The target was bleomycin resistance protein.

Target sequence: MKCNKAIPILRMFDYDKAVEFYINWLGFKIDWEHTFEKNTPVYMQISLHGIELHLSEHHGDCSPGAHIHIDCTGLKAFHKEIIDKKYKYNRPGLEKTFYGTWAVTVNDPFFNKITFNEELTEAEKQNDN

Starting nanobody, numbered sequentially along the chain: AVQLQASGGGFVQPGGSLRLSCAASGFTSDDYTIGWFRQAPGKEREFVSYIRWSTGLTYYEDSVKGRFTISRDNSKNTVYLQMNSLRAEDTATYYCAAREGGRGRLSAENYDYWGQGTQVTVSS

The predicted pose of the binder on its target:
Amino acid sequence: MKCNKAIPILRMFDYDKAVEFYINWLGFKIDWEHTFEKNTPVYMQISLHGIELHLSEHHGDCSPGAHIHIDCTGLKAFHKEIIDKKYKYNRPGLEKTFYGTWAVTVNDPFFNKITFNEELTEAEKQNDN
Amino acid sequence: AVQLQASGGGFVQPGGSLRLSCAASGFTSDDYTIGWFRQAPGKEREFVSYIRWSTGLTYYEDSVKGRFTISRDNSKNTVYLQMNSLRAEDTATYYCAAREGGRGRLSAENYDYWGQGTQVTVSS
């Protein structure tokens, strides 16, 4: 068996709130969306900088309250970008973790969390405090 | 009956700007999504942008994001598509379409009402 990637499926309860949070604030794009018929629950793929997520309105696909941890680089620039948009429902901090990373955690409207995480540089480790 | 009238197309040089209008009438509520689609000759119709009328929530296809802006004017029941930094690839017939309900969709098949097209030609 050979696996290529894992794609988390997150529960969403409101398509417009998902677009507002994931696309218009965080900068994900919608890669595709699927319905069995018009005006039925949506299942869609969104992506950002090589990370792919699925969002589902189907209550049988997943439970709300997932926490996704994403290792990345360039987190400070991304943090500045999302703070500069002045999104009124989230204002996440850029915080050092006890295990030697920068982290930014966001909460979507459906009780899911996403933590973006980047290893500290050697200089940043020496400036601990 | 629901009617949509698209207008504002024309000829423009690359880098130029146009503003398309979609005048809407006959809706019994303000809970619609208005979408813009375009179709170049010999190509499939593609999604461009939408706006949710009741909330003003917008979405843009990746190739137009940052260049196109969708907006609404409640007093005129009109949606606008401001197209800046136009490229030859933007040449197409542009259609506005509408659907009822709270779920936005990117597929043309989910839109119930369609306006007449307006031609946009970007050429040097």

All structures and outcomes here were computed predictions, and none was confirmed by experiment.

Trial 1, R99T+G102Y, changed the binder's CDR3, where Arg99 hydrogen-bonded to target Asn39 and Gly102 had no lasting contact. The ranking was essentially unchanged, so the starting design was kept. Thr99 lost the bond, but Tyr102 made a backbone hydrogen bond to the same asparagine, perhaps compensating.

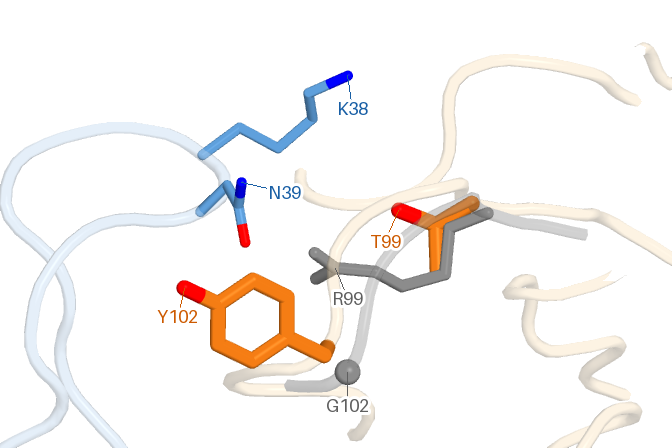
R99T+G102Y near target Lys38 and Asn39, with old side chains gray, new ones orange and target residues blue. In every panel, a dashed line is a polar contact in that particular model; the text counts only contacts that most of the models share.

Trial 2, R52H+R105A, replaced CDR2's Arg52, which formed a salt bridge with target Asp16, and Arg105, which grazed target Tyr15 and Glu33. The variant ranked far lower. It could not be placed reliably, possibly because histidine, shorter and mostly neutral, could not sustain the bridge.

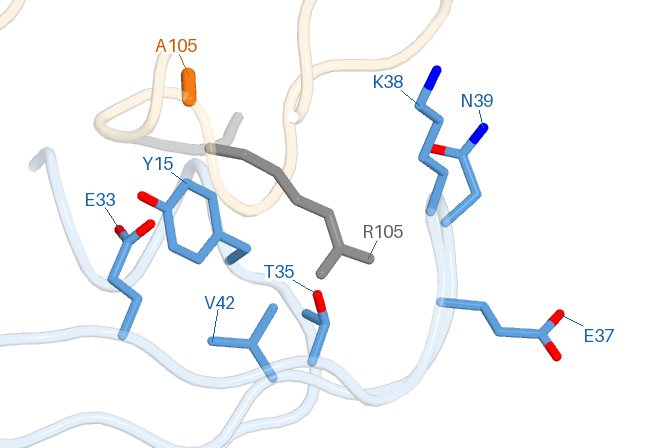
R105A beside target Tyr15, Glu33 and Asn39.

In trial 3, G104T+D112N, binder Gly104 had lightly touched target Tyr15 and Glu33, while Asp112 had paired with target Lys38. The predicted effect was negative. No dependable pose emerged; the lost charge or a less flexible loop may have been responsible.

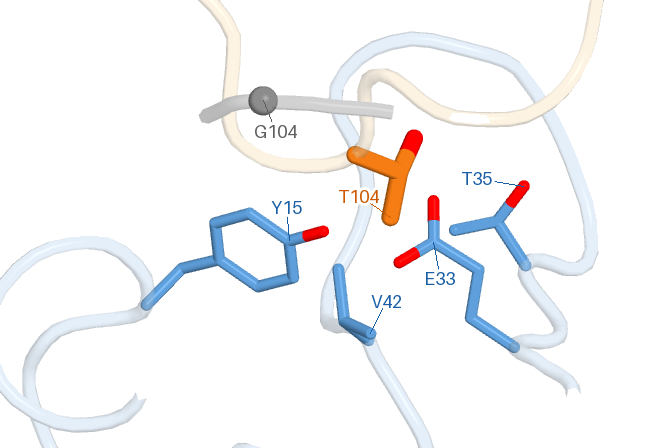
G104T, overlaid on the earlier pose, near target Tyr15 and Glu33.

Trial 4, G102H+G104F, put rings in place of two CDR3 glycines with little or no target contact. It was far inferior by the score. Its placement was uncertain, and the loop may have needed the backbone freedom of Gly104.

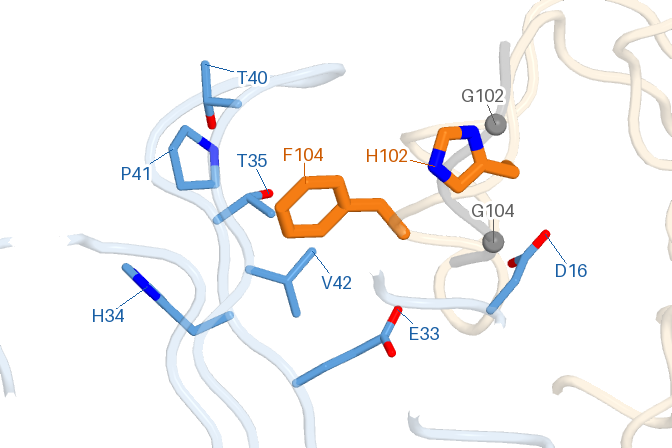
G102H+G104F, overlaid on the earlier pose, near target Asp16, Glu33 and Val42.

Trial 5, R52K+R105Y+N110M, altered the partner of target Asp16, the loosely engaged Arg105, and Asn110, which brushed target Thr35 and Lys38. It ranked much worse. No trustworthy contacts could be read, though lysine's charge alone may have been a poor substitute for arginine's broad, hydrogen-bonding tip.

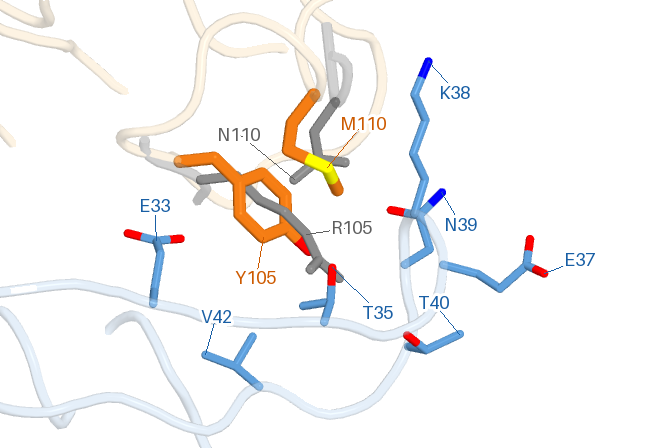
R105Y+N110M near target Glu33, Thr35 and Lys38.

Trial 6, L106Y+D112A, changed Leu106, which lay against target Ile30 and Glu33 with a backbone hydrogen bond to the latter, and the aspartate paired with target Lys38. The mutations were predicted to diminish binding sharply. The pose was unresolved, leaving crowding by tyrosine and loss of the salt bridge both plausible.

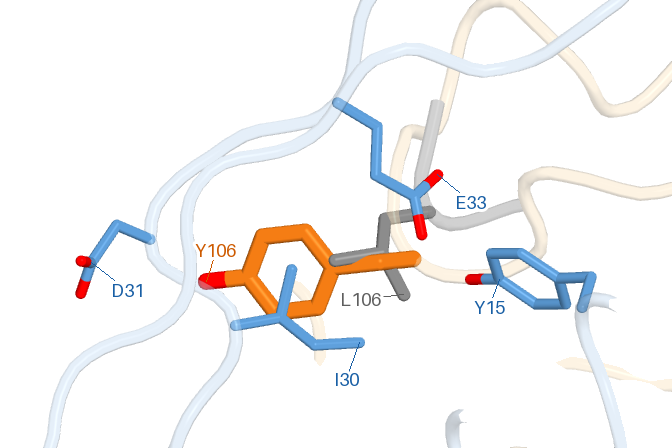
L106Y beside target Tyr15, Ile30 and Glu33.

Trial 7, Y59F+G102F, took the hydroxyl off Tyr59, which rested on target Ile23 and Ile30, and enlarged the unengaged Gly102. The result ranked far lower. It gave no reliable structure to explain this, although the tolerance of Tyr102 in trial 1 cast some suspicion on Y59F.

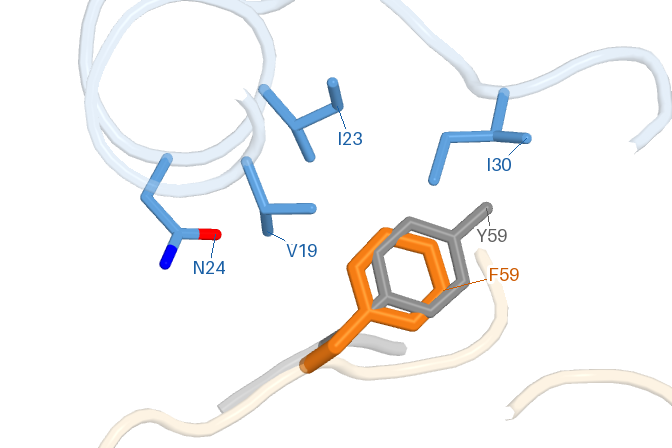
Y59F among target Val19, Ile23, Asn24 and Ile30.

Trial 8, R99A+R105Y+S107Q, replaced the arginine bonded to target Asn39, the arginine skimming target Tyr15 and Glu33, and a serine with no stable contact. It was far superior by the score and became the best design so far. Tyr105 packed against target Tyr15 and made a backbone hydrogen bond to Glu33, while Gln107 hydrogen-bonded to target Glu33 and Thr35. Ala99 had no steady partner, but binder Gly102 bonded to target Asn39, and binder Asn110 engaged target Thr35 and Lys38. Glutamine's longer reach and the aromatic packing probably helped, though no mutation was isolated.

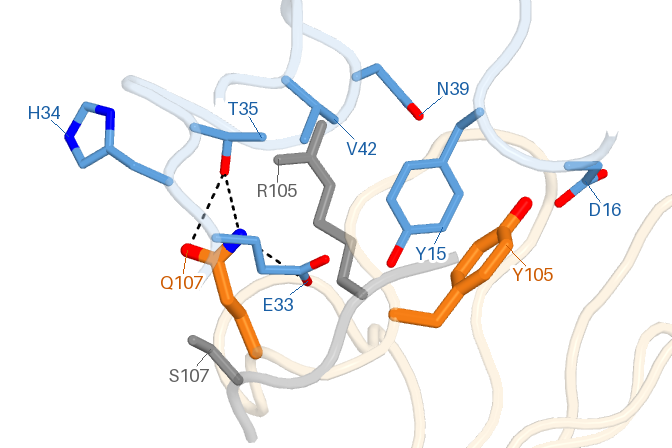
R105Y+S107Q near target Tyr15, Glu33 and Thr35.

Trial 9 applied L57N+Y59K+R103S to that design. Leu57 had covered target Asp16, Val19 and Glu20; Tyr59 had met target Val19, Ile23 and Ile30; and Arg103 had lain against target Tyr15, Pro41 and Val42 while pairing with Glu57. The predicted effect was strongly negative. No clear pose formed, perhaps because polar side chains suited the hydrophobic patch poorly and a salt bridge was removed.

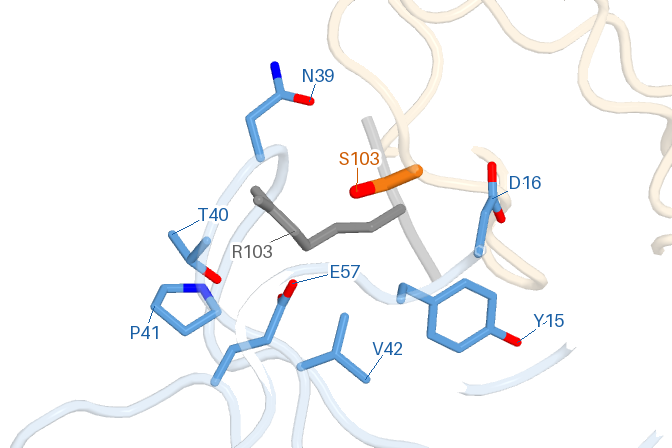
R103S near target Tyr15, Val42 and Glu57.

Trial 10, Y32I+Y105R+N110F, changed CDR1's unengaged Tyr32, the tyrosine against target Tyr15, and the asparagine bonded to target Thr35. It ranked lower than the best design so far. Ile32 stayed unengaged, Arg105 bonded to target Asn39, and Phe110 leaned on target Lys38. Binder Leu106 and Gln107 lost their hydrogen bonds to target Glu33 and Thr35 respectively, suggesting a looser fit along that stretch.

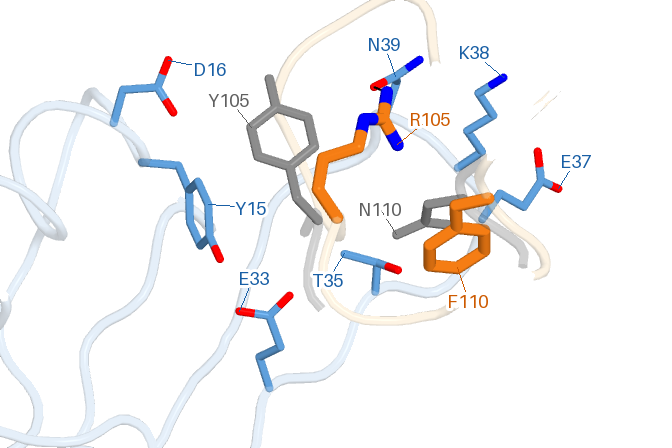
Y105R+N110F near target Tyr15, Lys38 and Asn39.

Trial 11, S54K+N110L, replaced Ser54, which had no regular partner, and Asn110, which contacted target Thr35 and Lys38. The pair was predicted to boost binding and was carried forward. Lys54 made no lasting contact, whereas Leu110 packed against target Lys38 and formed a backbone hydrogen bond with it. Binder Glu100 and Gly104 gained backbone bonds to target Lys38 and Asp16 respectively, Gly102 lost its bond to target Asn39, and Arg103 switched its salt bridge from target Glu57 to Glu33. Leucine may have suited the target lysine's hydrocarbon stem, though a contribution from Lys54 could not be excluded.

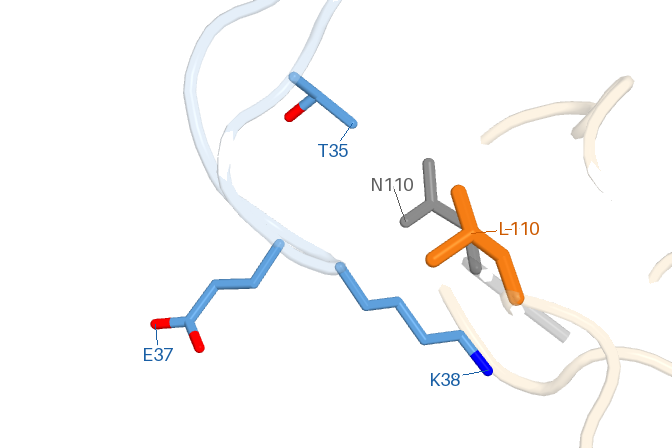
N110L beside target Thr35, Glu37 and Lys38.

In trial 12, Y50R+L57D+G104Y, Tyr50 had grazed target Tyr15, Asp16 and Val19, Leu57 had rested on that same helix, and Gly104 had bonded to target Asp16. The variant ranked far below the best design so far. Its pose was uncertain; Asp57 may have been repelled by target Asp16 and Glu20, or the loop may again have needed its glycine.

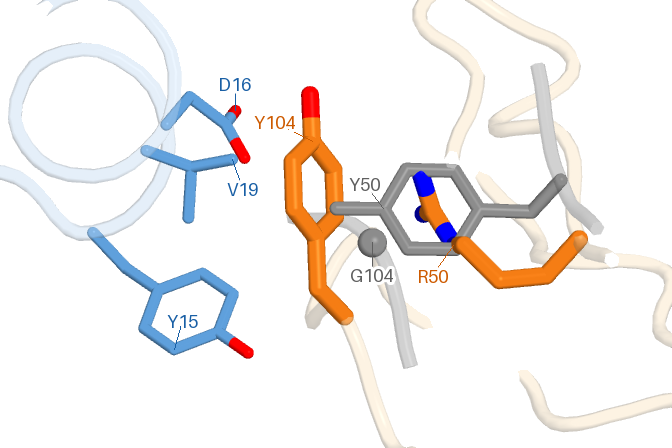
Y50R+G104Y near target Tyr15, Asp16 and Val19.

Trial 13, R52K+A99R+Y105R, changed the arginine paired with target Asp16, an alanine just reaching target Lys38, and Tyr105, which by then lay on target Lys38 and hydrogen-bonded to Asn39. It was much inferior by the score. Without a credible pose, the effect of Lys52 could not be separated from that of the restored arginines.

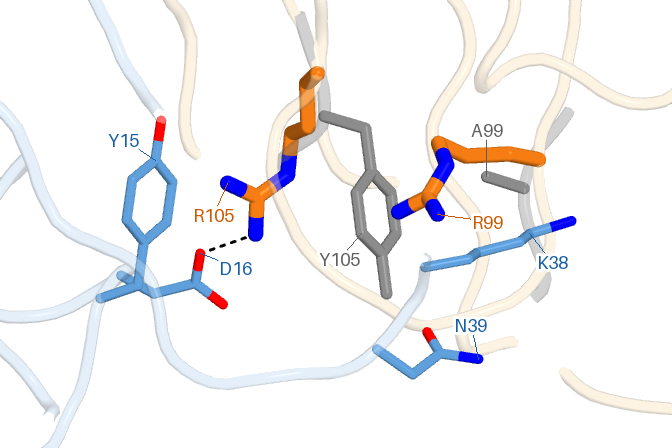
A99R+Y105R near target Tyr15, Lys38 and Asn39.

Trial 14, L57D+Y105F, put a charge where leucine met target Asp16, Val19 and Glu20, and removed the hydroxyl from the tyrosine bonded to target Asn39. Binding was predicted to diminish greatly. The binder found no settled position, plausibly through charge repulsion, a lost hydrogen bond or both.

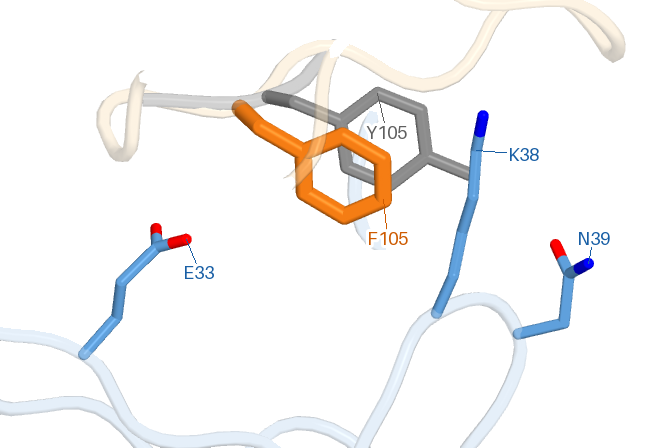
Y105F, overlaid on the earlier pose, near target Glu33, Lys38 and Asn39.

Trial 15, R103K+D112E, exchanged the salt-bridge partners of target Glu33 and Lys38 for residues of like charge. It ranked far worse. Lys103 still lay against target Tyr15 and Val42 but paired with Glu57 and bonded to the Thr40 backbone, while binder Glu112 kept its bridge. Binder Gly104, Gln107 and Leu110 lost hydrogen bonds as Tyr105 and Leu106 gained others, suggesting that side-chain shape, beyond charge, positioned CDR3.

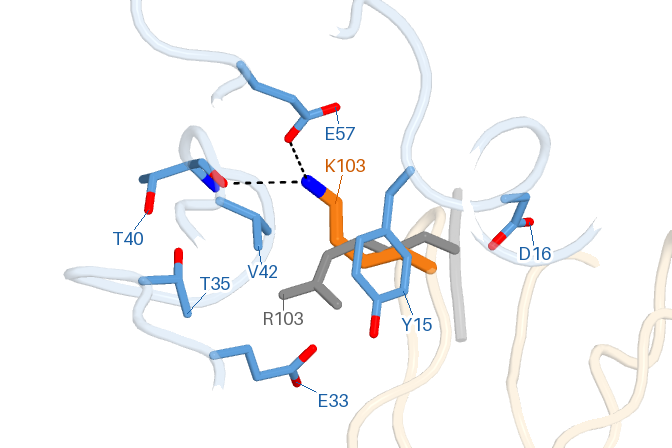
R103K among target Tyr15, Glu33, Val42 and Glu57.

Trial 16, R52K+K54S+A99R, altered the partner of target Asp16 and reverted two residues with little or no target contact. A large negative effect was predicted. The pose was unreliable, and R52K, shared with trials 5 and 13, was the likeliest cause.

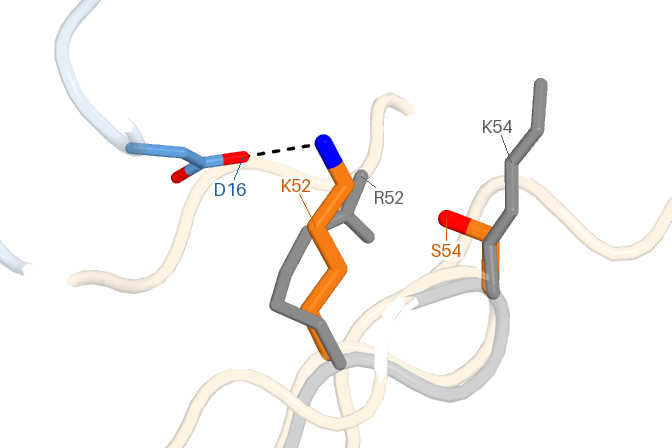
R52K+K54S near target Asp16.

Trial 17, R52I+L57Y+L110I, replaced the arginine and leucine on the target's Asp16 helix and the leucine against target Lys38. It ranked much lower. No convincing complex was obtained; isoleucine's inability to form the Asp16 salt bridge offered one explanation.

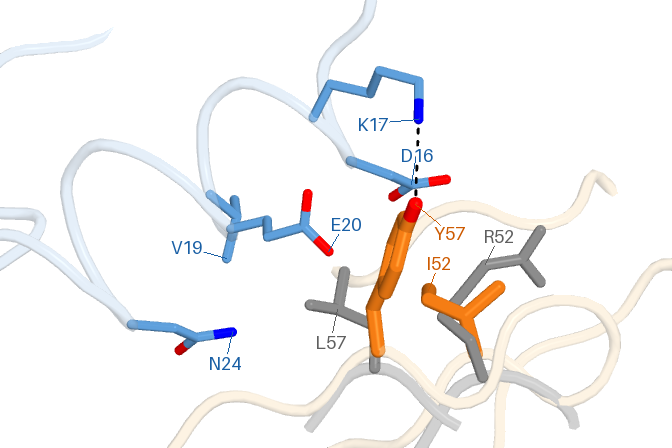
R52I+L57Y near target Asp16, Val19 and Glu20.

The overall best design came from trial 11 and carried S54K+R99A+R105Y+S107Q+N110L. It ranked far higher than the start, and its interface was predicted with confidence.

Final sequence: AVQLQASGGGFVQPGGSLRLSCAASGFTSDDYTIGWFRQAPGKEREFVSYIRWKTGLTYYEDSVKGRFTISRDNSKNTVYLQMNSLRAEDTATYYCAAAEGGRGYLQAELYDYWGQGTQVTVSS

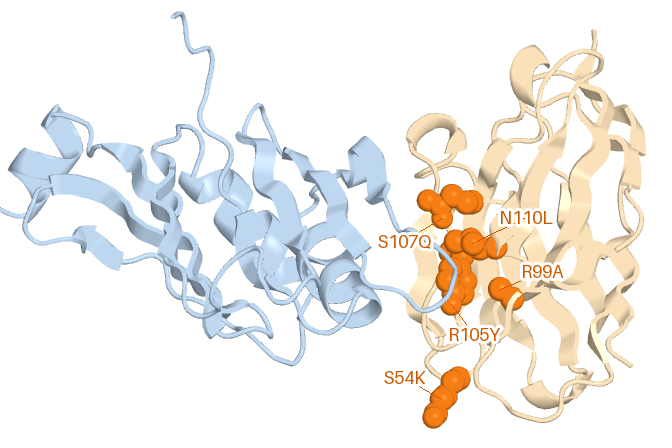
The final complex, with the target pale blue, the binder pale orange and side chains differing from the start as orange spheres.

Against the target's helix, the predictions favored a binder with Arg52 pairing with target Asp16, Leu57 covering target Val19 and its acidic neighbors, and Tyr59 on target Ile23 and Ile30. In CDR3 they favored Arg103 and the long, polar Gln107 at target Glu33, a flexible Gly104, and an aliphatic Leu106 beside target Ile30. Around target Lys38, the preferred arrangement combined packing from Tyr105 and Leu110 with the charge of Asp112.

The predictions disfavored variants that replaced binder Arg52 or Arg103, even with lysine, put polar or aromatic residues at 57, enlarged Gly104, or changed Tyr59, Leu106 or Asp112. Because every trial combined mutations, these preferences for individual positions remained inferences.